Researcher: Which surface of the target does this nanobody cover?

Modeller: It covers a largely helical patch and an adjoining loop on a glyoxalase-related protein domain-containing protein from Enterobacterales.

Researcher: The target sequence, possibly a single domain, is: MSHTENNDNLLCTRIEALKLTAVQDSIKQVITGFVVEGQLDITQLKLHAHLLRKKLQAEGTTLKTTHAQELVACKHGFRNWQAAIVGLKP

The starting nanobody is: QLQLVESGGGLVQAGGSMRLSCAASGSIANKLHGWHRQAPGKQRELVAAIDEEGSIYDDSVKGRFTISRDNTKNTVYLQMNSLKVEDTAVYYCARHSDDNSGDIYWGQGTQVTVSS

A model of the two together, with the target as the first chain:
């Protein structure tokens, strides 16, 4: 079992829960391209959520900040945004 | 090809202020730019980022640093107030790609040294 495979399942489940299945392929394509500089931290996840929102908006899909944050957290194996905040505390 | 040139770094006393500038060779409109820093022996970290929709700050600098931009000059700024010795680092301007590559385009950096 790989961490990437588990994160993909978590991400897909969150996409379905947020009713974003119609743009699932776009979300996955965008989010897998994000680069982590050094140690992962919450500031970078905020940036990635912003970039995800920006790219989806350019494709005609408005994504709430809270939903974008949930998705980037799930991509990194956190169950939700709050878990990412707690898990990435300095 | 995109060029990013930082300026404004130098030596400053703790508690002081300094303004960094990042001149881009092309338009910054609708582009996401950031300031990163790398202290000796540490990994580079994102300090702040800005585009037309708003700004993002690392918690360690929030309230002390302000990122801003001037589209007519294609320049991004970082105003640093209440500087601390731990702010000592090489500061890099960056453009965060809006294509699917996720690439980051870096300037050469400018040294900021905060003395006690």
């Amino acid at each position: 079992m790989s961490h990437t495979e588990n994160n993909d399942n978590l991400l897909c489940t969150r996409i379905e829960a947020l009713k974003l299945t119609a743009v699932q392929d776009s979300i996955k394509q965008v989010i897998t391209g994000f680069v982590v500089e050094g140690q992962l931290d919450i500031t970078q996840l905020k940036l990635h959520a912003h970039l995800l929102r920006k790219k989806l908006q350019a494709e005609g899909t408005t994504l709430k900040t809270t939903h974008a944050q949930e998705l980037v957290a799930c991509k990194h194996g956190f169950r939700n945004w709050q878990a990412a905040i707690v898990g990435l505390k300095p | 090809q995109l060029q990013l040139v930082e300026s404004g770094g130098g030596l400053v006393q703790a508690g002081g202020s300094m303004r960094l500038s990042c001149a881009a060779s092309g338009s910054i409109a609708n582009k996401l730019h950031g300031w990163h820093r790398q202290a000796p022996g540490k990994q580079r970290e994102l300090v702040a980022a800005i585009d037309e929709e708003g700004s993002i700050y690392d918690d360690s600098v929030k309230g002390r640093f302000t990122i801003s931009r001037d589209n007519t000059k294609n320049t991004v700024y970082l105003q640093m107030n209440s500087l601390k010795v731990e702010d000592t680092a090489v500061y890099y301007c960056a453009r965060h790609s809006d294509d699917n590559s996720g690439d980051i385009y870096w300037g050469q950096g400018t040294q900021v040294t905060v003395s006690s």

Numbering runs sequentially along each chain, without an antibody scheme. What is the evidence for each mutant?

Modeller: Every structure and every effect of an edit is computed, and none is measured. Each mutant is compared with the parent sequence, meaning the best design so far.

Researcher: In CDR2, binder Ile56 rests against target Lys46, Leu47 and His50. Would you keep p.Ile56Trp or drop it?

Modeller: Drop it; predicted binding suffers badly. The mutant cannot be placed reliably on the target, so its contacts are unknown. The indole may be too bulky for a space that accommodates isoleucine.

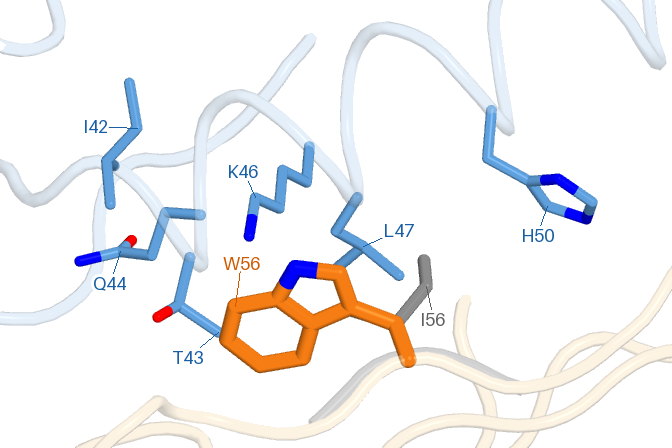
The p.Ile56Trp mutant is laid onto the parent pose near target Lys46, Leu47 and His50, with the old side chain gray, the new one orange and target residues blue. Dashes in these pictures mark polar contacts in a single prediction; the text goes by what most predictions agree on, which may be fewer bonds.

Researcher: Binder Asp51, also in CDR2, touches and hydrogen-bonds to target His50 and forms a salt bridge with target Lys54. Is p.Asp51Leu an improvement or a regression?

Modeller: A predicted regression, with no dependable binding geometry. Leucine has a similar shape but lacks the carboxylate, so it presumably forfeits both polar interactions.

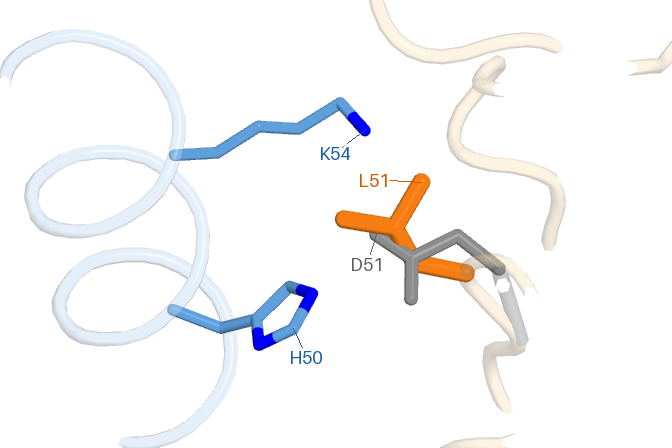
The p.Asp51Leu mutant is overlaid on the parent pose beside target His50 and Lys54.

Researcher: In CDR3, binder Asp99 makes a backbone hydrogen bond to target Lys55. Does p.Asp99Glu damage the interface?

Modeller: No, it is predicted to benefit binding, and it enters the parent sequence. Yet Glu99 has no consistent target partner, and binder Asp98 also loses its backbone hydrogen bond to target Lys55. The contacts don't explain this gain.

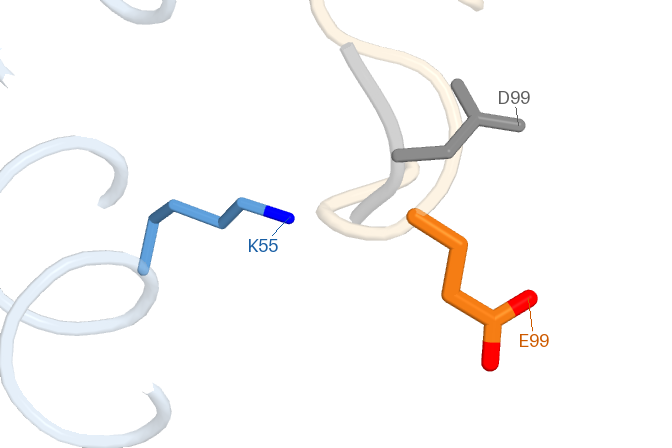
The p.Asp99Glu edit is shown with target Lys55.

Researcher: Binder His96, in CDR3, lies against target Leu47. Does p.His96Gln impair binding?

Modeller: Yes, modelled binding is severely impaired. Glutamine only grazes that leucine, while binder Leu32 and Glu53 lose contact with target His50, and binder Leu46 with target Gln44. Glutamine can mimic some of histidine's hydrogen bonding, so the missing feature may be the flat ring.

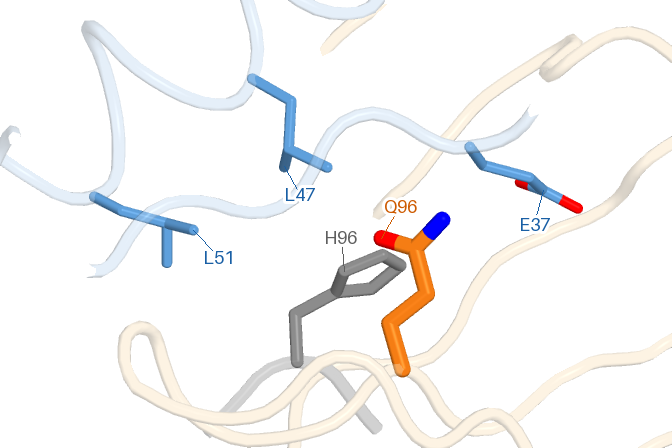
The p.His96Gln edit is shown with target Glu37, Leu47 and Leu51.

Researcher: Back at binder Asp51, the partner of target His50 and Lys54, does p.Asp51Thr weaken or strengthen binding?

Modeller: It greatly weakens predicted binding, and no trustworthy pose emerges. Threonine offers a hydroxyl but no charge to pair with the lysine, which suggests that polarity alone is insufficient here.

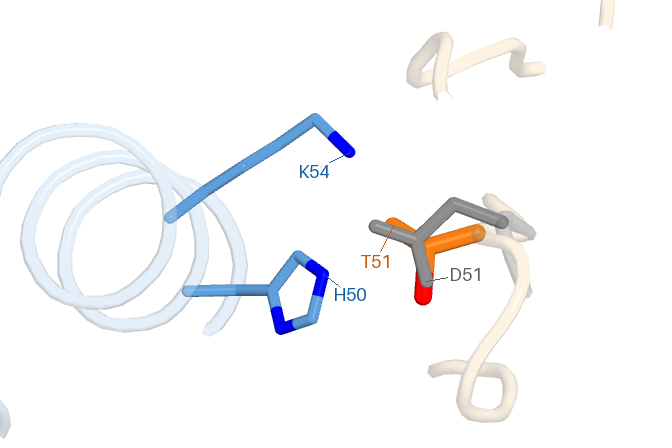
The p.Asp51Thr mutant is laid onto the parent pose near target His50 and Lys54.

Researcher: Binder Ser101, in CDR3, hydrogen-bonds to the backbone of target Val30 and touches target Gly33. Which direction does binding move with p.Ser101Val?

Modeller: Upward in the prediction, so Val101 joins Glu99 in the parent sequence. Valine nestles against target Val30, Gly33 and Phe34, a nonpolar patch that probably suits methyl groups better than a hydroxyl. Elsewhere, target Glu37 gains a hydrogen bond from binder His36 and contact with binder Arg44, but loses binder Ile104. Binder Leu46 parts from target Gln44.

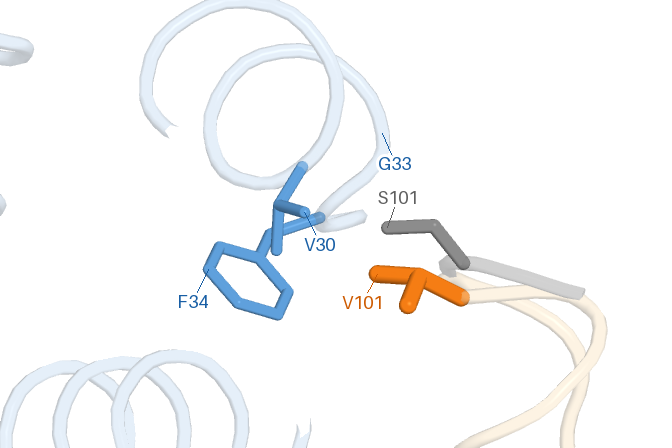
The p.Ser101Val edit is shown with target Val30, Gly33 and Phe34.

Researcher: Binder Asp58, in CDR2, touches and hydrogen-bonds to target Thr43, but sits near the like charge of target Asp41. Would you keep p.Asp58Thr?

Modeller: Drop it; computed binding suffers. Threonine still touches target Thr43, without the hydrogen bond. Binder Asp98 also loses contact with target Lys54, and binder Trp106 with target Glu37. The hydrogen bond may be worth more than relief from charge repulsion.

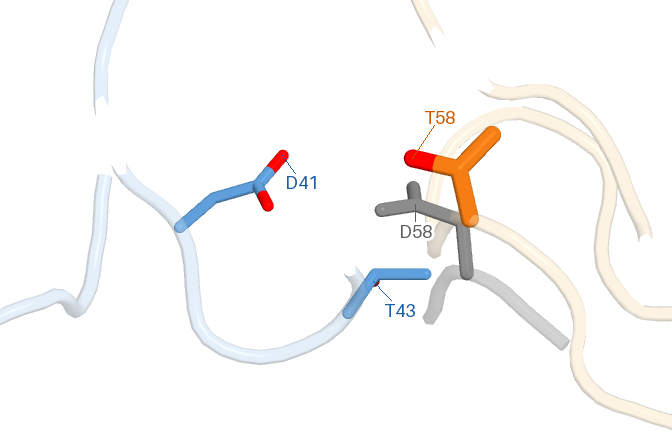
The p.Asp58Thr edit is shown with target Asp41 and Thr43.

Researcher: With p.Asp51Pro, proline replaces the binder aspartate that bonds to target His50 and Lys54. Is that an improvement or a regression?

Modeller: A large predicted regression. Proline stays against target His50 but makes neither polar interaction, which probably explains much of the loss. Binder Glu53 also loses target His50 and its salt bridge to target Arg53. New contacts from binder Leu46 to target Gln44 and binder Val101 to target Lys55 don't compensate.

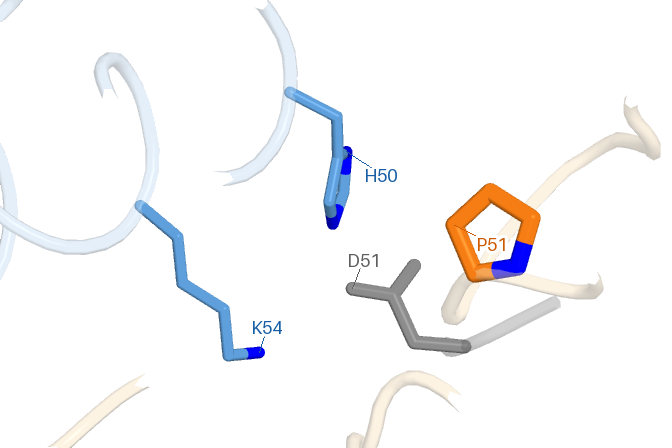
The p.Asp51Pro edit is shown with target His50 and Lys54.

Researcher: Can you tell me whether p.His96Ala, which shortens the binder side chain resting on target Leu47, damages the interface?

Modeller: Yes, binding is expected to suffer greatly. Alanine merely brushes target Leu51, and its methyl group probably leaves the ring's space unfilled. Binder Ile56 gains contact with target His50, while binder Asp98 loses target Lys54.

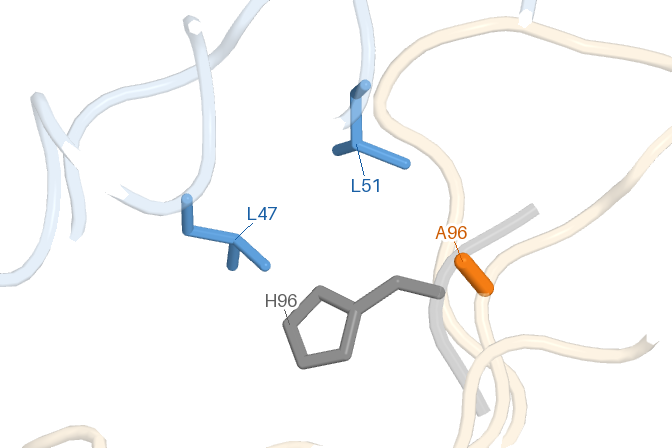
The p.His96Ala edit is shown with target Leu47 and Leu51.

Researcher: At that same contact with target Leu47, does p.His96Tyr impair binding?

Modeller: No; predicted binding is left about the same, and the parent sequence retains histidine. Tyrosine lies against both target Leu47 and Leu51, supporting the idea that an aromatic ring fits here. Binder Val101 picks up target Lys55 as binder Asp98 loses target Lys54.

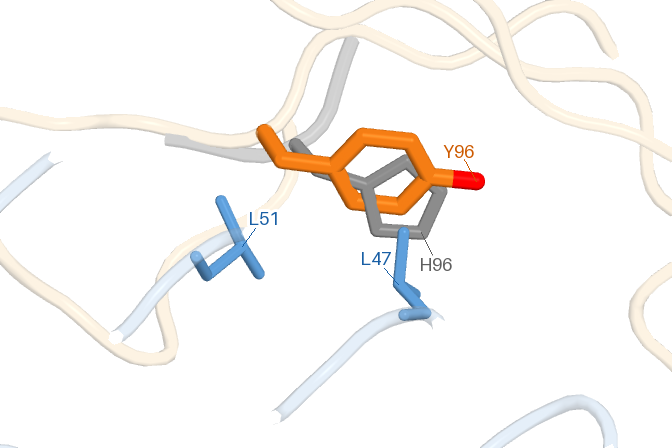
The p.His96Tyr edit is shown with target Leu47 and Leu51.

Researcher: And does p.His96Met, exchanging the ring beside target Leu47 for a flexible nonpolar chain, weaken or strengthen binding?

Modeller: It sharply weakens modelled binding. Methionine scarcely reaches that leucine, so hydrophobicity apparently cannot replace the ring's shape. Among other shifts, binder Val101 loses target Val30, and binder Glu45 comes near the like charge of target Asp41.

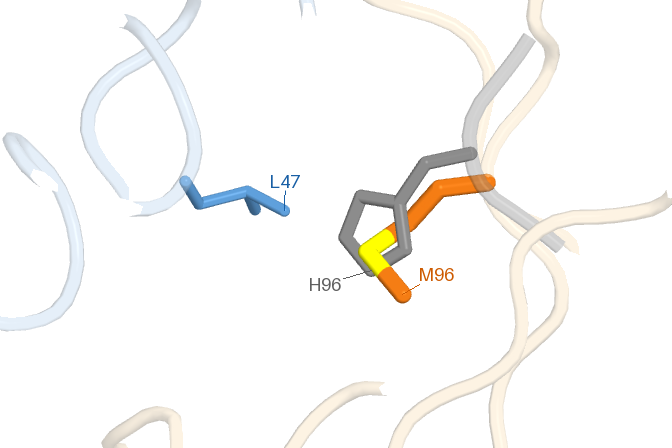
The p.His96Met edit is shown with target Leu47.

Researcher: Binder Glu53, in CDR2, touches target His50 and forms a salt bridge with target Arg53. Which way does binding move with p.Glu53Leu?

Modeller: Nowhere much; the prediction stays flat, and the parent sequence stands. Leucine lies along target Arg53 and Lys54, whose hydrocarbon stems may offer enough packing to offset the lost salt bridge. Other contacts trade off too: binder Tyr57, for example, gains a backbone hydrogen bond to target Lys46, while binder His36 loses its hydrogen bond to target Glu37.

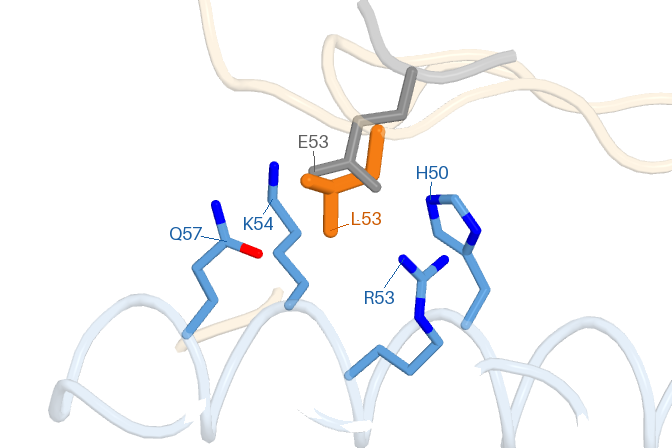
The p.Glu53Leu edit is shown with target His50, Arg53, Lys54 and Gln57.

Researcher: Binder Tyr57, in CDR2, only skims target Thr43. Is p.Tyr57His an improvement or a regression?

Modeller: Neither; it is predicted to perform on par and isn't carried forward. Histidine makes the same glancing contact, so this side chain probably contributes little to the interface.

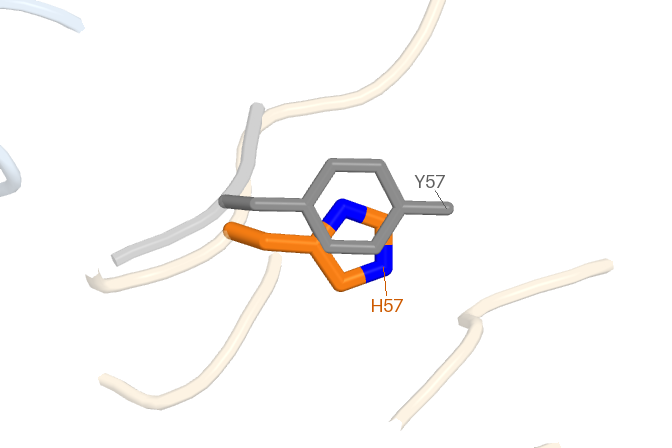
The p.Tyr57His edit is shown with no target residue close enough to draw.

Researcher: Returning to binder His96 and its contact with target Leu47, does p.His96Thr damage the interface?

Modeller: Yes, predicted binding suffers heavily, and the binder's placement is too uncertain to read contacts from. A short, branched side chain presumably cannot supply the flat face that histidine and tyrosine share.

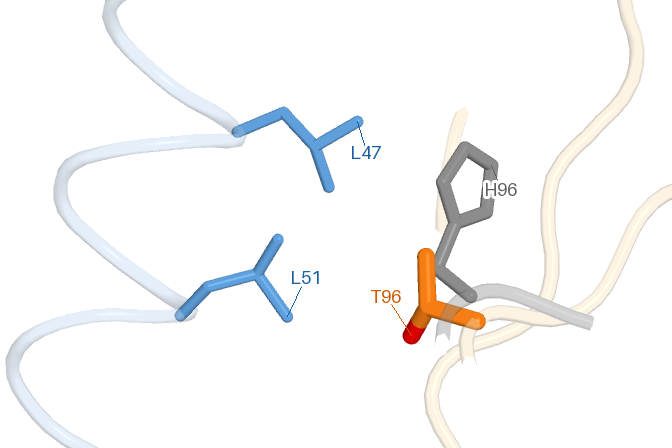
The p.His96Thr edit is shown with target Leu47 and Leu51.

Researcher: Next to it in CDR3, binder Ser97 lightly touches target Leu51. Does p.Ser97Val impair binding?

Modeller: Yes, computed binding is greatly impaired. Valine finds no lasting target contact, and binder Arg44 loses its packing against target Glu37. Those changes hardly explain so large a drop; the branched side chain might disturb the loop's shape.

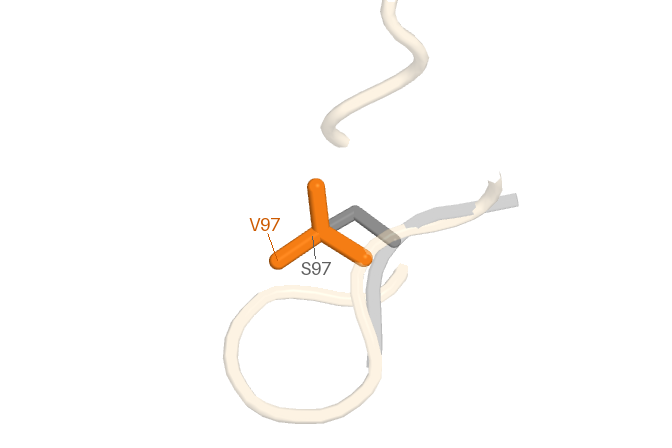
The p.Ser97Val edit is shown with no target residue near enough to include.

Researcher: In CDR1, binder Asn30 hydrogen-bonds through its backbone to target Lys54. Does p.Asn30Trp weaken or strengthen binding?

Modeller: Neither; predicted binding is steady, and asparagine stays. Tryptophan keeps the same bond, probably because a main-chain interaction depends little on the side chain.

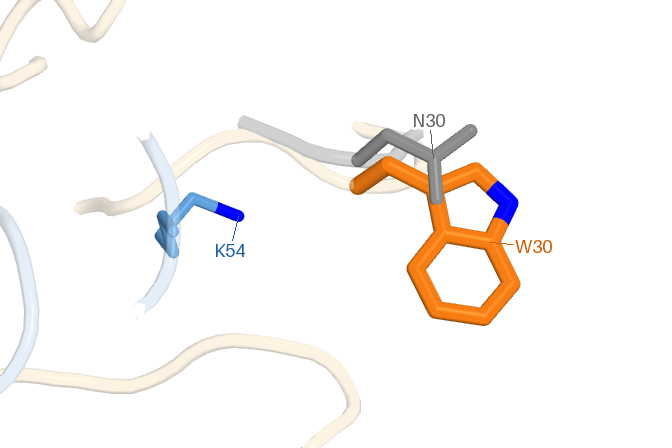
The p.Asn30Trp edit is shown with target Lys54.

Researcher: Binder Asp98, in CDR3, leans on target Lys54. Which direction does binding move with p.Asp98Val?

Modeller: Upward, as modelled, and the parent sequence takes on Val98. It contacts both target Lys54 and Lys55, plausibly favoring their nonpolar stems, so a nearby lysine need not call for an acid. Binder Leu46 regains target Gln44, while binder Asn30 loses its backbone bond to target Lys54.

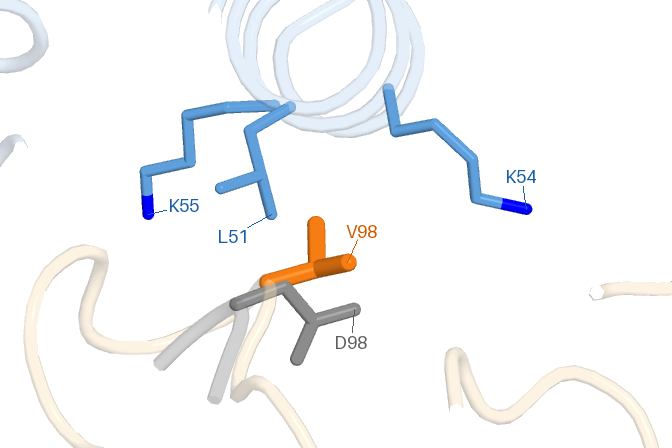
The p.Asp98Val edit is shown with target Leu51, Lys54 and Lys55.

Researcher: With p.Asp51Gly, glycine replaces the binder aspartate paired with target His50 and Lys54. Would you keep it or drop it?

Modeller: Drop it; predicted binding falls steeply. The binder adopts a different pose, with Gly51 only faintly touching target Asp41 and Gln44. This suggests that the aspartate helps fix the binder's orientation.

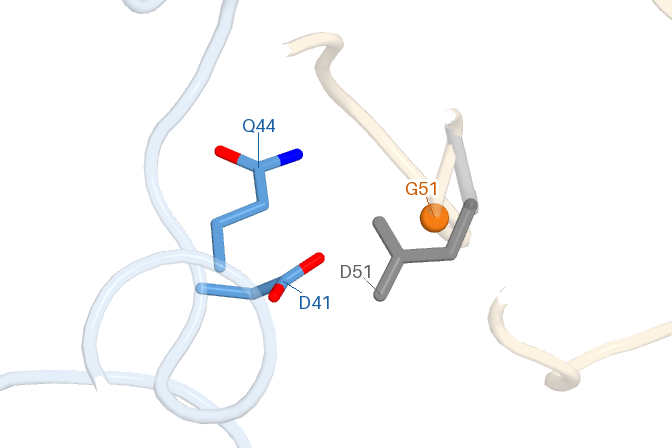
The p.Asp51Gly edit is shown near target Asp41 and Gln44, with the old binder laid onto the new pose.

Researcher: Which design ranks highest overall?

Modeller: The one carrying p.Asp98Val+p.Asp99Glu+p.Ser101Val, which is predicted to bind far better than the start and has a confidently modelled interface.

Its sequence is: QLQLVESGGGLVQAGGSMRLSCAASGSIANKLHGWHRQAPGKQRELVAAIDEEGSIYDDSVKGRFTISRDNTKNTVYLQMNSLKVEDTAVYYCARHSVENVGDIYWGQGTQVTVSS

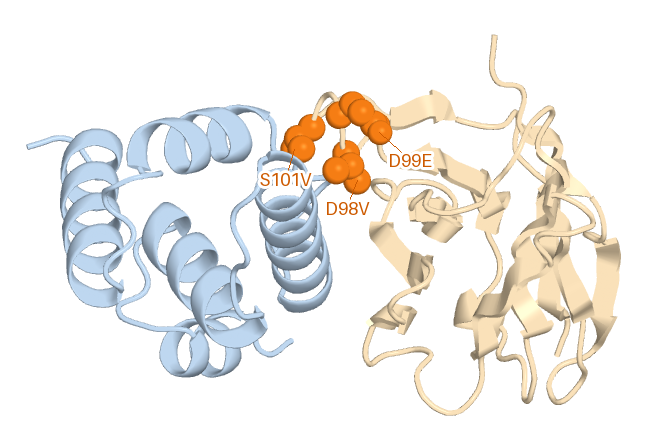
The whole final complex is shown with the target pale blue, the binder pale orange and the side chains that differ from the start as orange spheres.

Researcher: What does this target want from a binder?

Modeller: The predictions favor aspartate at binder position 51, bonded to target His50 and Lys54, and an aromatic ring at position 96, either histidine or tyrosine, near target Leu47. They prefer binder Ile56 to tryptophan against target Lys46 and Leu47, and binder Asp58 to threonine at target Thr43. Binder Leu32 and Leu46 add nonpolar packing around target Leu47, and binder His36 and Arg44 engage target Glu37, though no mutant tests these four.

In CDR3, they favor small hydrophobic side chains at two places: binder Val98 along target Lys54 and Lys55, and binder Val101 on target Val30, Gly33 and Phe34. Glutamate is preferred to aspartate at binder position 99 for unclear reasons, while positions 30, 53 and 57 each tolerate the one replacement tried.

They argue against removing the carboxylate at binder position 51 or the ring at 96, and against valine at 97, where added hydrophobicity finds no steady partner on the target.